# A nanobody interface on elongation factor P

## The covered surface

The binder covers a patch of strands on its target, together with a neighboring loop rich in glycine and proline and a short helical turn. The target is elongation factor P from Alphaproteobacteria, possibly just one domain of it, and the binder is a nanobody. All structures and binding effects here are computed predictions and may be mistaken.

Target sequence: MSTLPIGTYTCELPGDAGGAPGKLVPEYEFRIVNSSSYKAGGIRGSYLFVGDRVTMTGGKHKGLKLHRISSNFLRQVKDDGRDGEMRCVLSAHN

Starting nanobody: QVQLVESGGGLVQAGGSLRLSCAASGFTYSVWRMEWYRQAPGKEREGLAYIYSSGHGTRYADSVKGRFTISRDNAKNTVYLQMNSLKPEDTAVYYCNVQERISEDTWKSYWGQGTQVTVSA

Predicted starting complex, target first:
Amino acid sequence: MSTLPIGTYTCELPGDAGGAPGKLVPEYEFRIVNSSSYKAGGIRGSYLFVGDRVTMTGGKHKGLKLHRISSNFLRQVKDDGRDGEMRCVLSAHN
Amino acid sequence: QVQLVESGGGLVQAGGSLRLSCAASGFTYSVWRMEWYRQAPGKEREGLAYIYSSGHGTRYADSVKGRFTISRDNAKNTVYLQMNSLKPEDTAVYYCNVQERISEDTWKSYWGQGTQVTVSA
Repeated sequence: MSTLPIGTYTCELPGDAGGAPGKLVPEYEFRIVNSSSYKAGGIRGSYLFVGDRVTMTGGKHKGLKLHRISSNFLRQVKDDGRDGEMRCVLSAHN
Repeated sequence: QVQLVESGGGLVQAGGSLRLSCAASGFTYSVWRMEWYRQAPGKEREGLAYIYSSGHGTRYADSVKGRFTISRDNAKNTVYLQMNSLKPEDTAVYYCNVQERISEDTWKSYWGQGTQVTVSA
């Protein structure tokens, strides 16, 4: 049974000029604190993890949908259901 | 106070390998993200790879994907670049860049002085 690892997830957009390190999007950063809760901006929220899909159901990022690509890597899901350009990666174990 | 000490550059024949190191010290806060860049004469600096303190979130430039591997040792605050299957076009000065996380919203970036890699045909 898979679980979303506890820790800080840093979100990035693709970089300029052909593959430089990604451009940070610090306003989307979040910390997974247990199997159902996250923190962002000092606010605890809830999330739902079903299959490979994560939905922030409360808190600062309510409505954010993510696609779990691997245990430490999530991709933003756009309103049309397709993966977007923003990725969120486990950046610190905390 | 902050120091970045790069090493491992040199002259190598095409098809060979080199391992670059960048030891970082003198930080007040945690070193959060470590990165490698290169710059060849007459060209813009190219970002090659980066890695977070978790050991995850790696990403590579298309020009080096499959040949180069970034890794880090958090106990030593050191980042490595293993370069395999080197080509003459990999000839450049290689730089490390490290990101100190000051707060949730603030990072500070530091650059090394660079180390020359020359790949002969």

Numbering runs sequentially along each chain, without an antibody scheme. Target residues are always identified as such; all others belong to the binder.

At the start, CDR2 lies along the target's Val89 to His93, while Arg33, Tyr50 and Tyr52 gather around the target's Glu12. CDR3 reaches the target's Leu24, Pro26 and Glu29. Each trial builds on the best design so far and is compared with it.

## CDR3 and the target's Glu29

Trial 1 makes p.Arg101Asp and p.Thr106Asp, leaving the predicted hold on the target far looser. No reliable complex emerges. Arg101 formed a salt bridge with the target's Glu29, so an acid here plausibly turns attraction into repulsion. Thr106 had no stable contact.

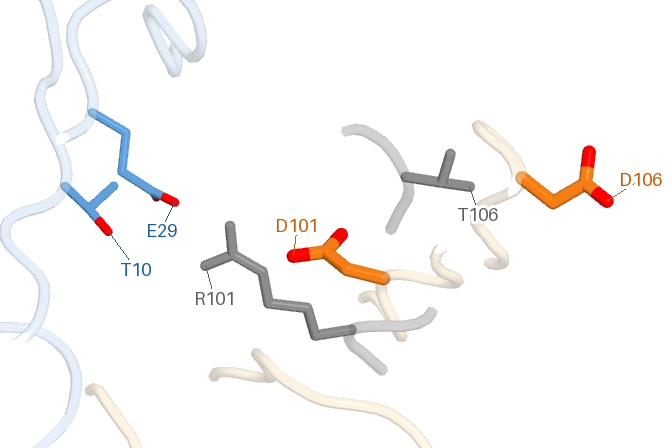
Mutations p.Arg101Asp and p.Thr106Asp overlaid on the earlier pose near the target's Thr10 and Glu29, with old side chains gray, new ones orange and target residues blue. Throughout, dashed lines are the polar contacts of just the one model drawn; the text goes by what most predictions agree on, which may be fewer bonds.

In trial 2, p.Arg101Lys, p.Trp107Tyr and p.Lys108Arg are expected to improve binding. Lys101 preserves the salt bridge, Tyr107 keeps the target's Leu24 but loses its Pro26, and position 108 stays unengaged. Arg33 gains contact with the target's Pro21. No single mutation can be credited, and all three are carried forward.

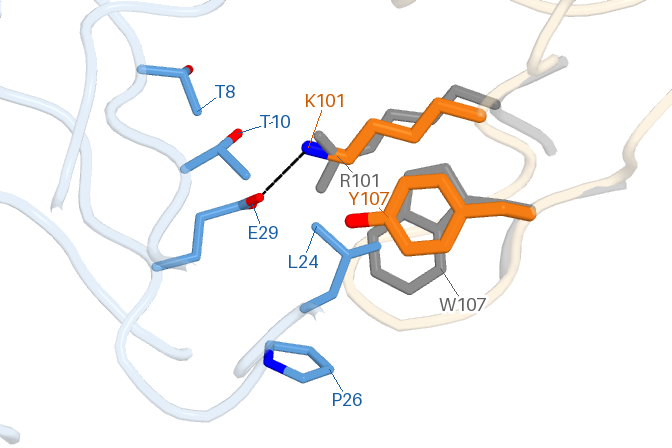
Mutations p.Trp107Tyr and p.Arg101Lys near the target's Leu24, Pro26 and Glu29.

## CDR2, the adjoining framework and CDR3

The trial 3 variant, with p.Ala49Gly, p.Tyr50Glu and p.Ser54Gly, is predicted to bind far worse. Its placement is uncertain. Tyr50 hydrogen-bonded to the target's Glu12 and Arg87 and rested against its Ala20 and Pro21. Glutamate removes that ring and brings negative charge toward an acid, while the glycines may loosen the backbone.

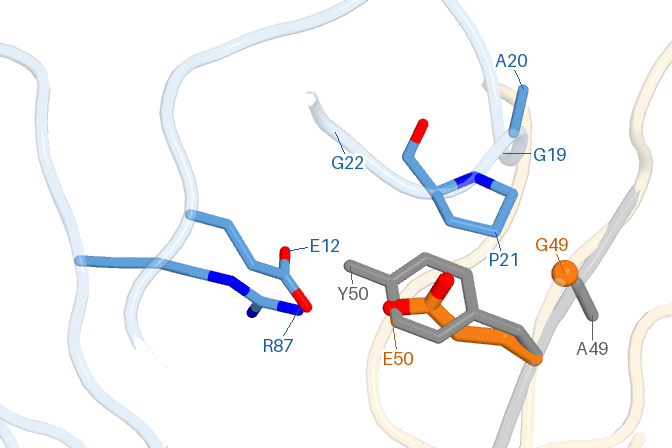
Mutations p.Tyr50Glu and p.Ala49Gly overlaid on the earlier pose near the target's Glu12, Pro21 and Arg87.

Trial 4 introduces p.Ala49Leu and p.Glu104Ile, and the modelled grip is much looser. Ile104 replaces a like-charge encounter with the target's Glu29 by packing, which looks helpful. However, Leu49 loses alanine's light touch on the target's Gly19, and Tyr50 leaves the target's Ala20. Extra bulk at 49 may disturb its neighbor.

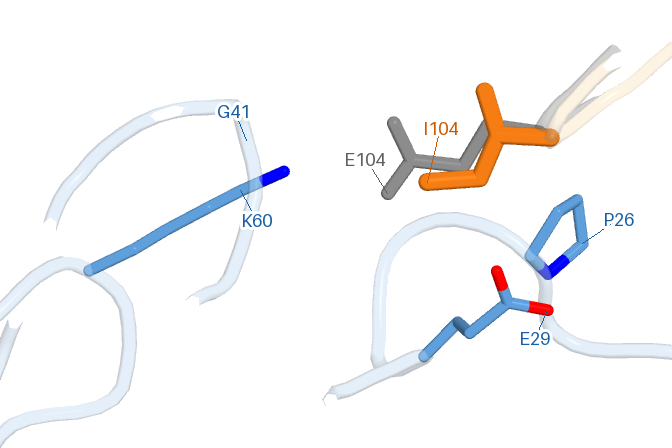
Mutation p.Glu104Ile near the target's Pro26, Glu29 and Lys60.

In trial 5, p.Gly47Asp, p.Tyr50Pro and p.Ser54Thr are expected to weaken binding greatly. The model finds no dependable arrangement. Proline lacks tyrosine's hydroxyl and can distort a strand. Threonine adds branching where Ser54 fitted against the target's Leu90 to His93, and aspartate adds charge beside the target's Gly19 and Ala20. Any of these could contribute.

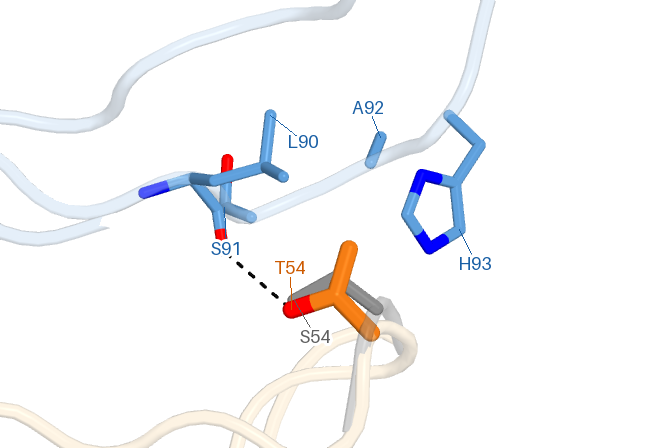
Mutation p.Ser54Thr beside the target's Leu90 to His93.

The trial 6 variant, with p.Tyr52Thr and p.Lys101Arg, is predicted to bind much worse. It has no convincing pose. Arginine already served at 101 in the starting design, so suspicion falls on Thr52. It is probably too short to cover the target's Thr10, Val89 and Ser91 and reach its Glu12, as tyrosine did.

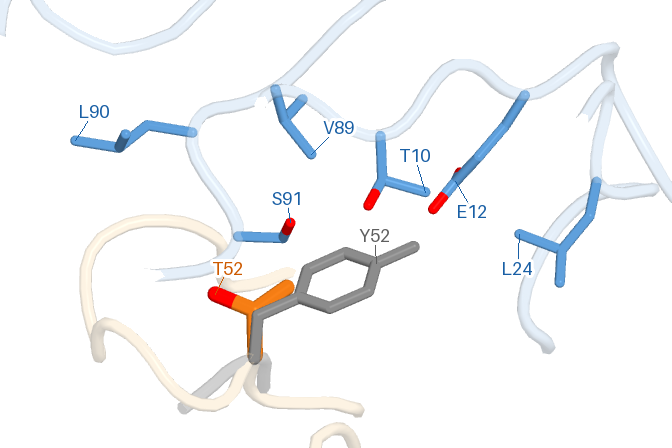
Mutation p.Tyr52Thr overlaid on the earlier pose near the target's Thr10, Glu12 and Val89.

Trial 7 combines p.Gly47Val, p.Ser53Arg and p.Tyr107Ala, leaving the computed hold far weaker. Val47 meets the target's Ala20 and Pro21, but Glu35 and Tyr50 lose packing on that loop. Arg53 keeps the backbone bond to the target's Ser91 without serine's side-chain bond, and Ala107 no longer reaches the target's Leu24. The added contact apparently cannot offset these losses.

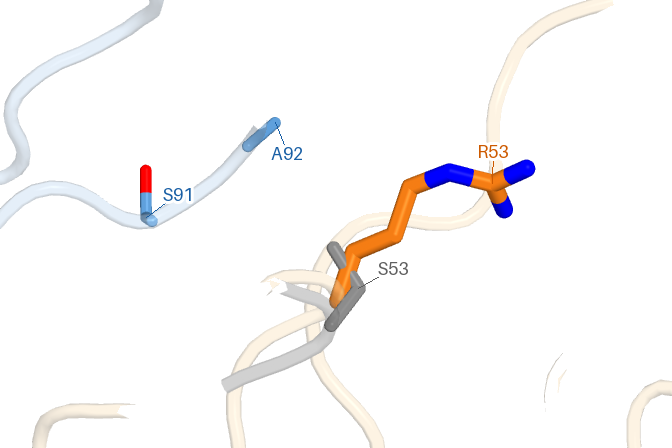
Mutation p.Ser53Arg beside the target's Ser91 and Ala92.

In trial 8, p.Ser53Asp and p.Tyr107Leu are expected to weaken binding. Asp53 gives up hydrogen bonding to the target's Ser91, and Leu107 only grazes the target's Leu24. Packing against the target's Ala20 and Pro21 also thins. Leucine is hydrophobic, but may lack the reach of an aromatic ring.

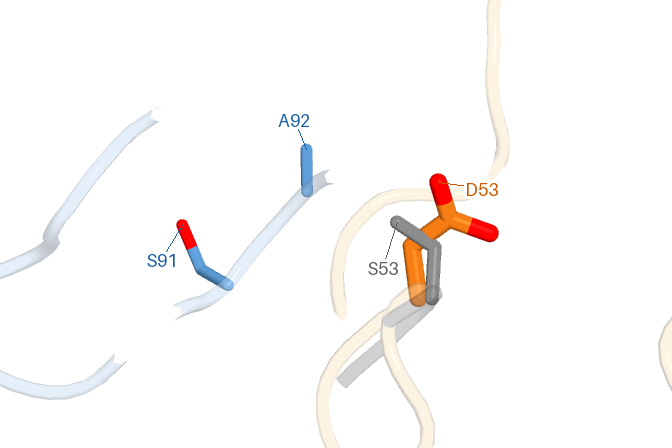
Mutation p.Ser53Asp beside the target's Ser91 and Ala92.

The trial 9 variant, with p.Glu100Arg, p.Lys101Asp and p.Arg108Glu, is predicted to bind far worse. No trustworthy complex forms. Positions 100 and 108 had no lasting contacts, so the simplest inference, as in trial 1, is that Asp101 repels the target's Glu29.

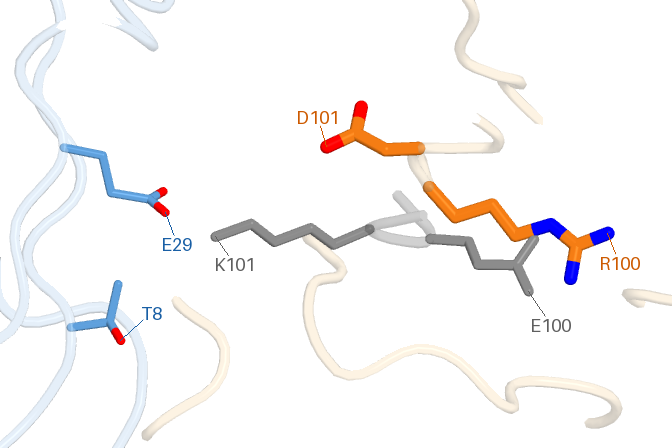
Mutations p.Lys101Asp and p.Glu100Arg overlaid on the earlier pose near the target's Thr8 and Glu29.

Trial 10 makes p.Leu48Thr, p.Ser53Gln and p.Ser54Gln, leaving the predicted hold about as it was. Position 48 remains marginal. Gln53 loses hydrogen bonding to the target's Ser91, but Gln54 keeps its own backbone bond there and still lies against the target's Ala92 and His93. Trp32 shifts from the target's Leu24 toward its Thr8 and Ala92, perhaps compensating. Neither serine seems indispensable, though these mutations are not kept.

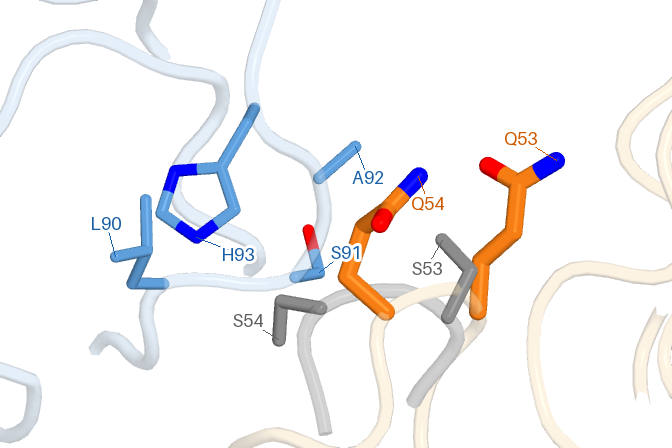
Mutations p.Ser54Gln and p.Ser53Gln beside the target's Leu90 to His93.

In trial 11, p.Ala49Leu and p.Glu104Met are expected to reduce binding. Met104 rests against the target's Glu29, while Leu49 again has no stable contact. The binder shifts, and Tyr50 loses packing with the target's Glu12 and Ala20. The echo of trial 4 implicates Leu49, although both trials also remove Glu104.

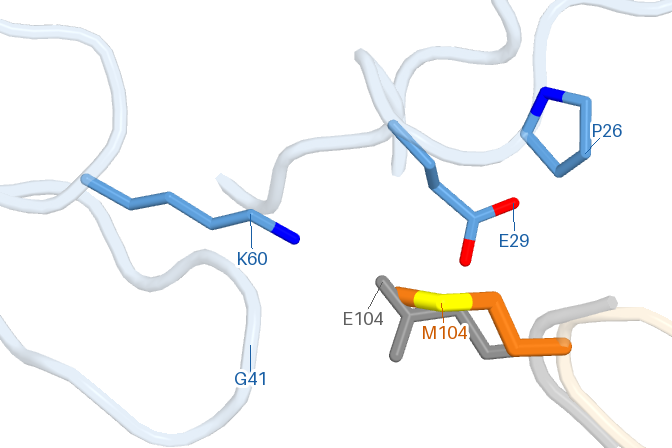
Mutation p.Glu104Met near the target's Pro26, Glu29 and Lys60.

## CDR1 and the CDR3 tip

The trial 12 variant, with p.Tyr29Asn and p.Thr106Ser, is predicted to bind better. Position 29 stays out of contact and Ser106 merely brushes the target's Pro26, so their own contacts explain little. The binder repositions: Ser30 hydrogen-bonds to the target's Asn94 and Arg33 to the backbone of its Gly22, while Trp32 leaves its Thr10 and Leu24. The effect may be indirect. Both mutations are kept.

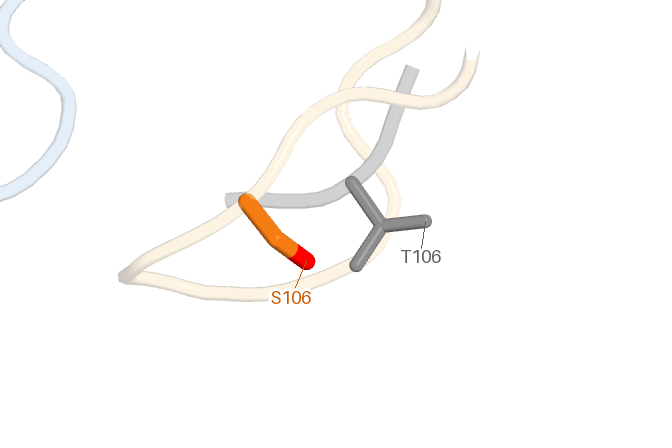
Mutation p.Thr106Ser, with no target residue close enough to be drawn.

Trial 13 introduces p.Ser30Thr, p.Ser53Asn and p.Asp105Tyr, and the modelled grip tightens. Asp105 only skimmed the surface. Tyr105 lies against the target's Pro26, Glu27 and Gly41, hydrogen-bonding to its Lys60 and Gly41 backbone. Thr30 loses the bond to the target's Asn94, Asn53 pairs backbones with the target's Ser91, and Trp32 regains strand contacts. The new ring is a plausible contributor, but is not tested alone. All three mutations are carried forward.

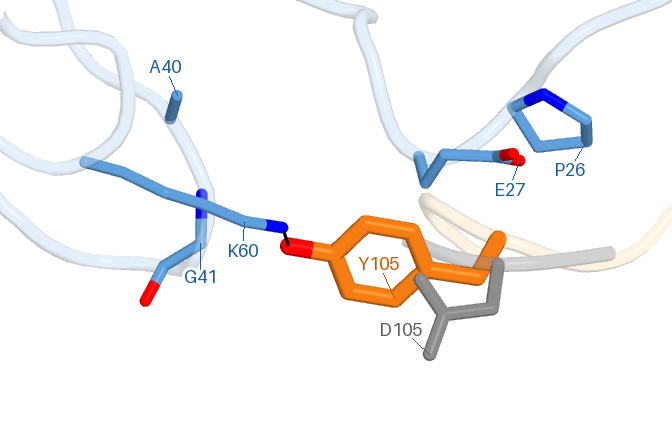
Mutation p.Asp105Tyr near the target's Pro26, Glu27, Gly41 and Lys60.

## The target's strand edge and helical turn

In trial 14, p.Ala49Leu, p.Asn53Trp and p.Ser54Leu are expected to weaken binding sharply. Leu49 and Trp53 make no lasting contact. Leu54 lies along the target's Leu90 to His93 and gains a backbone bond to its Asn72, but the binder moves, and both 53 and 54 lose backbone pairing with the target's Ser91. Hydrophobic bulk seems a poor exchange for that pairing.

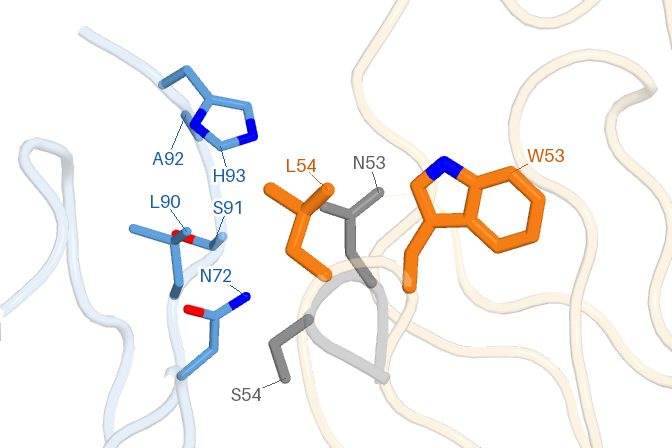
Mutations p.Ser54Leu and p.Asn53Trp near the target's Asn72 and Leu90 to His93, with the old binder overlaid on the new pose.

The trial 15 variant, with p.Tyr50Arg, p.Tyr105Ser and p.Tyr107Ile, is predicted to bind far worse. Arg50 forms a salt bridge with the target's Glu12 but abandons its Ala20 and Pro21. Ser105 disengages. Ile107 scarcely meets the target's Leu24, whereas Tyr107 had come to cover its Leu24 and Pro26 and hydrogen-bond to its Glu29. A favorable charge evidently cannot replace the lost rings.

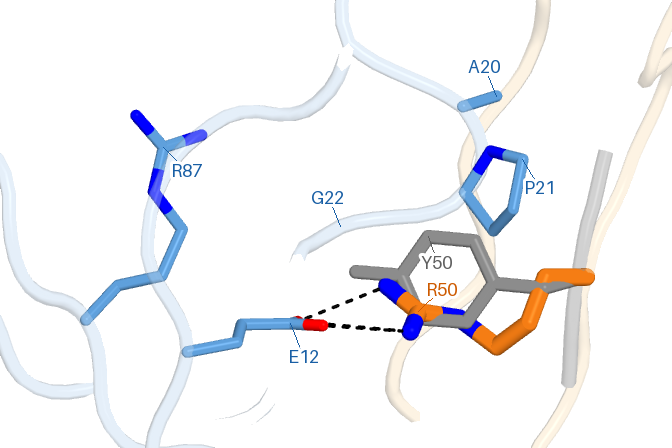
Mutation p.Tyr50Arg near the target's Glu12, Pro21 and Arg87.

Trial 16 combines p.Gly47Asp, p.Ser54Arg and p.Tyr105Pro, leaving the predicted hold much looser. The pose is unresolved. Gly47 had gained a backbone bond to the target's Ala20, and aspartate may crowd that close approach. Arg54 replaces a snugly fitted serine, and Pro105 lacks tyrosine's reach and hydroxyl. Their effects cannot be separated.

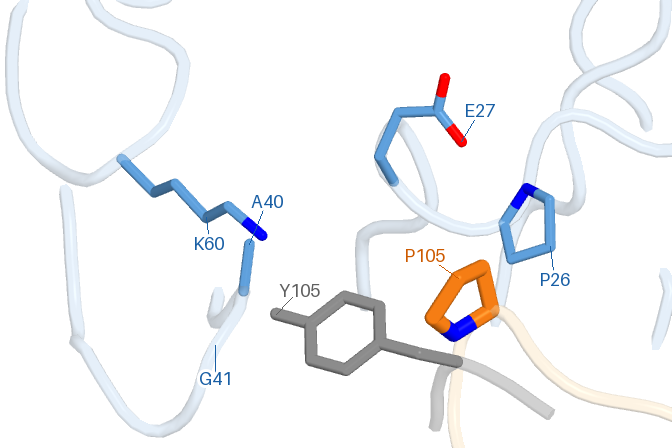
Mutation p.Tyr105Pro overlaid on the earlier pose near the target's Pro26, Gly41 and Lys60.

In trial 17, p.Lys101Arg, p.Tyr105Gly and p.Tyr107Trp are expected to weaken binding. Arg101 retains the salt bridge, and Trp107 covers the target's Leu24 and Pro26, though without bonding to its Glu29. Gly105 keeps only faint contact, making the missing Tyr105 the likeliest cost.

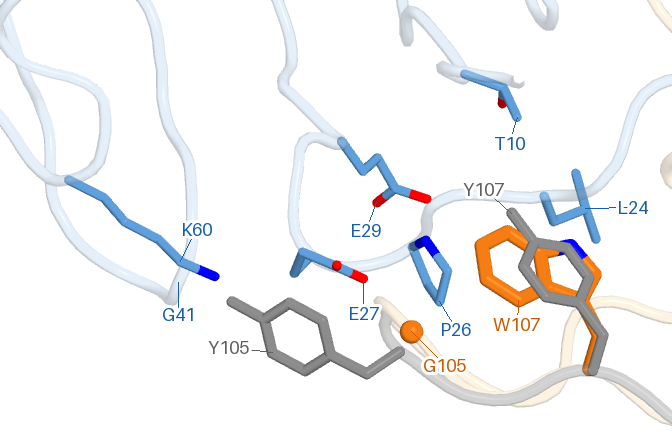
Mutations p.Tyr107Trp and p.Tyr105Gly near the target's Leu24, Pro26, Glu29 and Lys60.

The trial 18 variant, with p.Tyr50Asp, p.Tyr105Gln and p.Tyr107Asp, is predicted to bind much worse. It cannot be placed reliably. Besides removing aromatic packing, it puts acids where tyrosines bonded to the target's Glu12 and Glu29, probably causing repulsion.

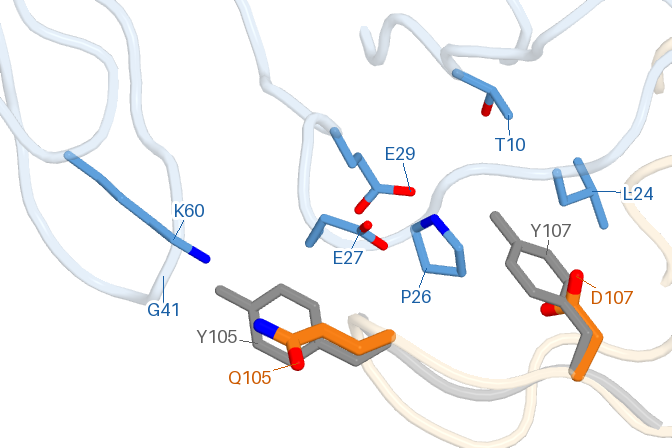
Mutations p.Tyr105Gln and p.Tyr107Asp overlaid on the earlier pose near the target's Pro26, Glu27 and Glu29.

Trial 19 makes p.Tyr52Thr and p.Tyr107Phe, and the computed hold is far looser. No credible pose appears. Phenylalanine keeps the ring at 107, losing only the hydroxyl that bonded to the target's Glu29. As in trial 6, losing Tyr52 from the target's strands is the more likely cause.

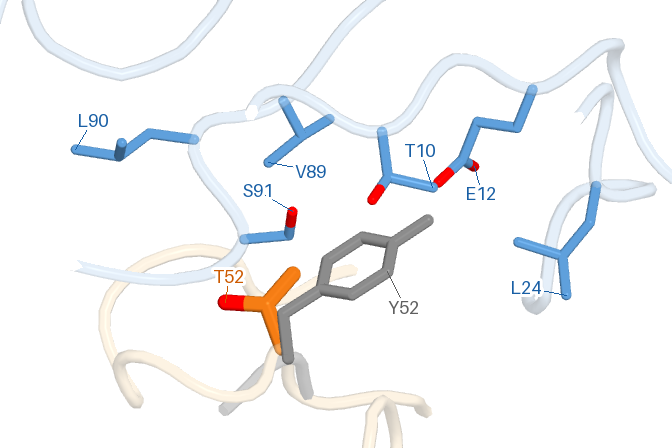
Mutation p.Tyr52Thr overlaid on the earlier pose near the target's Thr10, Glu12 and Val89.

## The whole interface

The best design overall comes from trial 13. It is predicted to bind far better than the start, with a confidently modelled interface. It carries p.Tyr29Asn, p.Ser30Thr, p.Ser53Asn, p.Arg101Lys, p.Asp105Tyr, p.Thr106Ser, p.Trp107Tyr and p.Lys108Arg.

Final nanobody: QVQLVESGGGLVQAGGSLRLSCAASGFTNTVWRMEWYRQAPGKEREGLAYIYNSGHGTRYADSVKGRFTISRDNAKNTVYLQMNSLKPEDTAVYYCNVQEKISEYSYRSYWGQGTQVTVSA

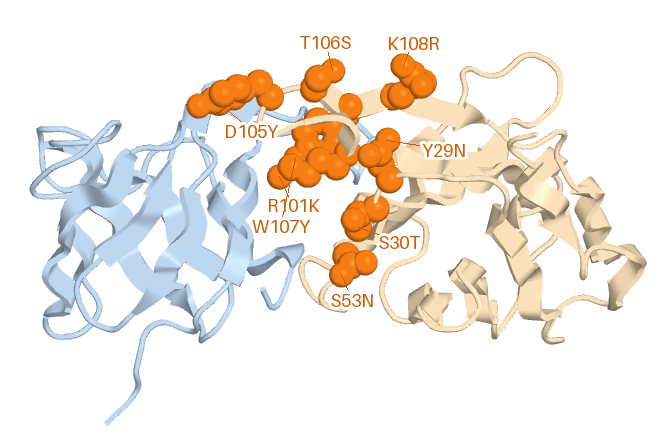
The final complex, with the target pale blue, the binder pale orange and side chains that differ from the start as orange spheres.

The predictions favor tyrosines at 50 and 52, which combine packing with hydrogen bonds to the target's Glu12. Arg33, which pairs with that acid, and Trp32, which covers the strands, support them but are never varied. Positions 53 and 54 suit polar residues that let CDR2 keep backbone pairing with the target's Ser91. Small residues at 47 and 49 appear to suit the approach to the target's Gly19 to Pro21 loop.

In CDR3, the predictions favor lysine or arginine at 101 opposite the target's Glu29, tyrosine at 105 reaching the target's Gly41 and Lys60, and an aromatic ring at 107 over the target's Leu24 and Pro26. Since the mutations come in groups, each preference is an inference. The changes to avoid are acids at 50, 101 or 107, leucine at 49, hydrophobic bulk at 53 and 54, and non-aromatic replacements for the interface tyrosines.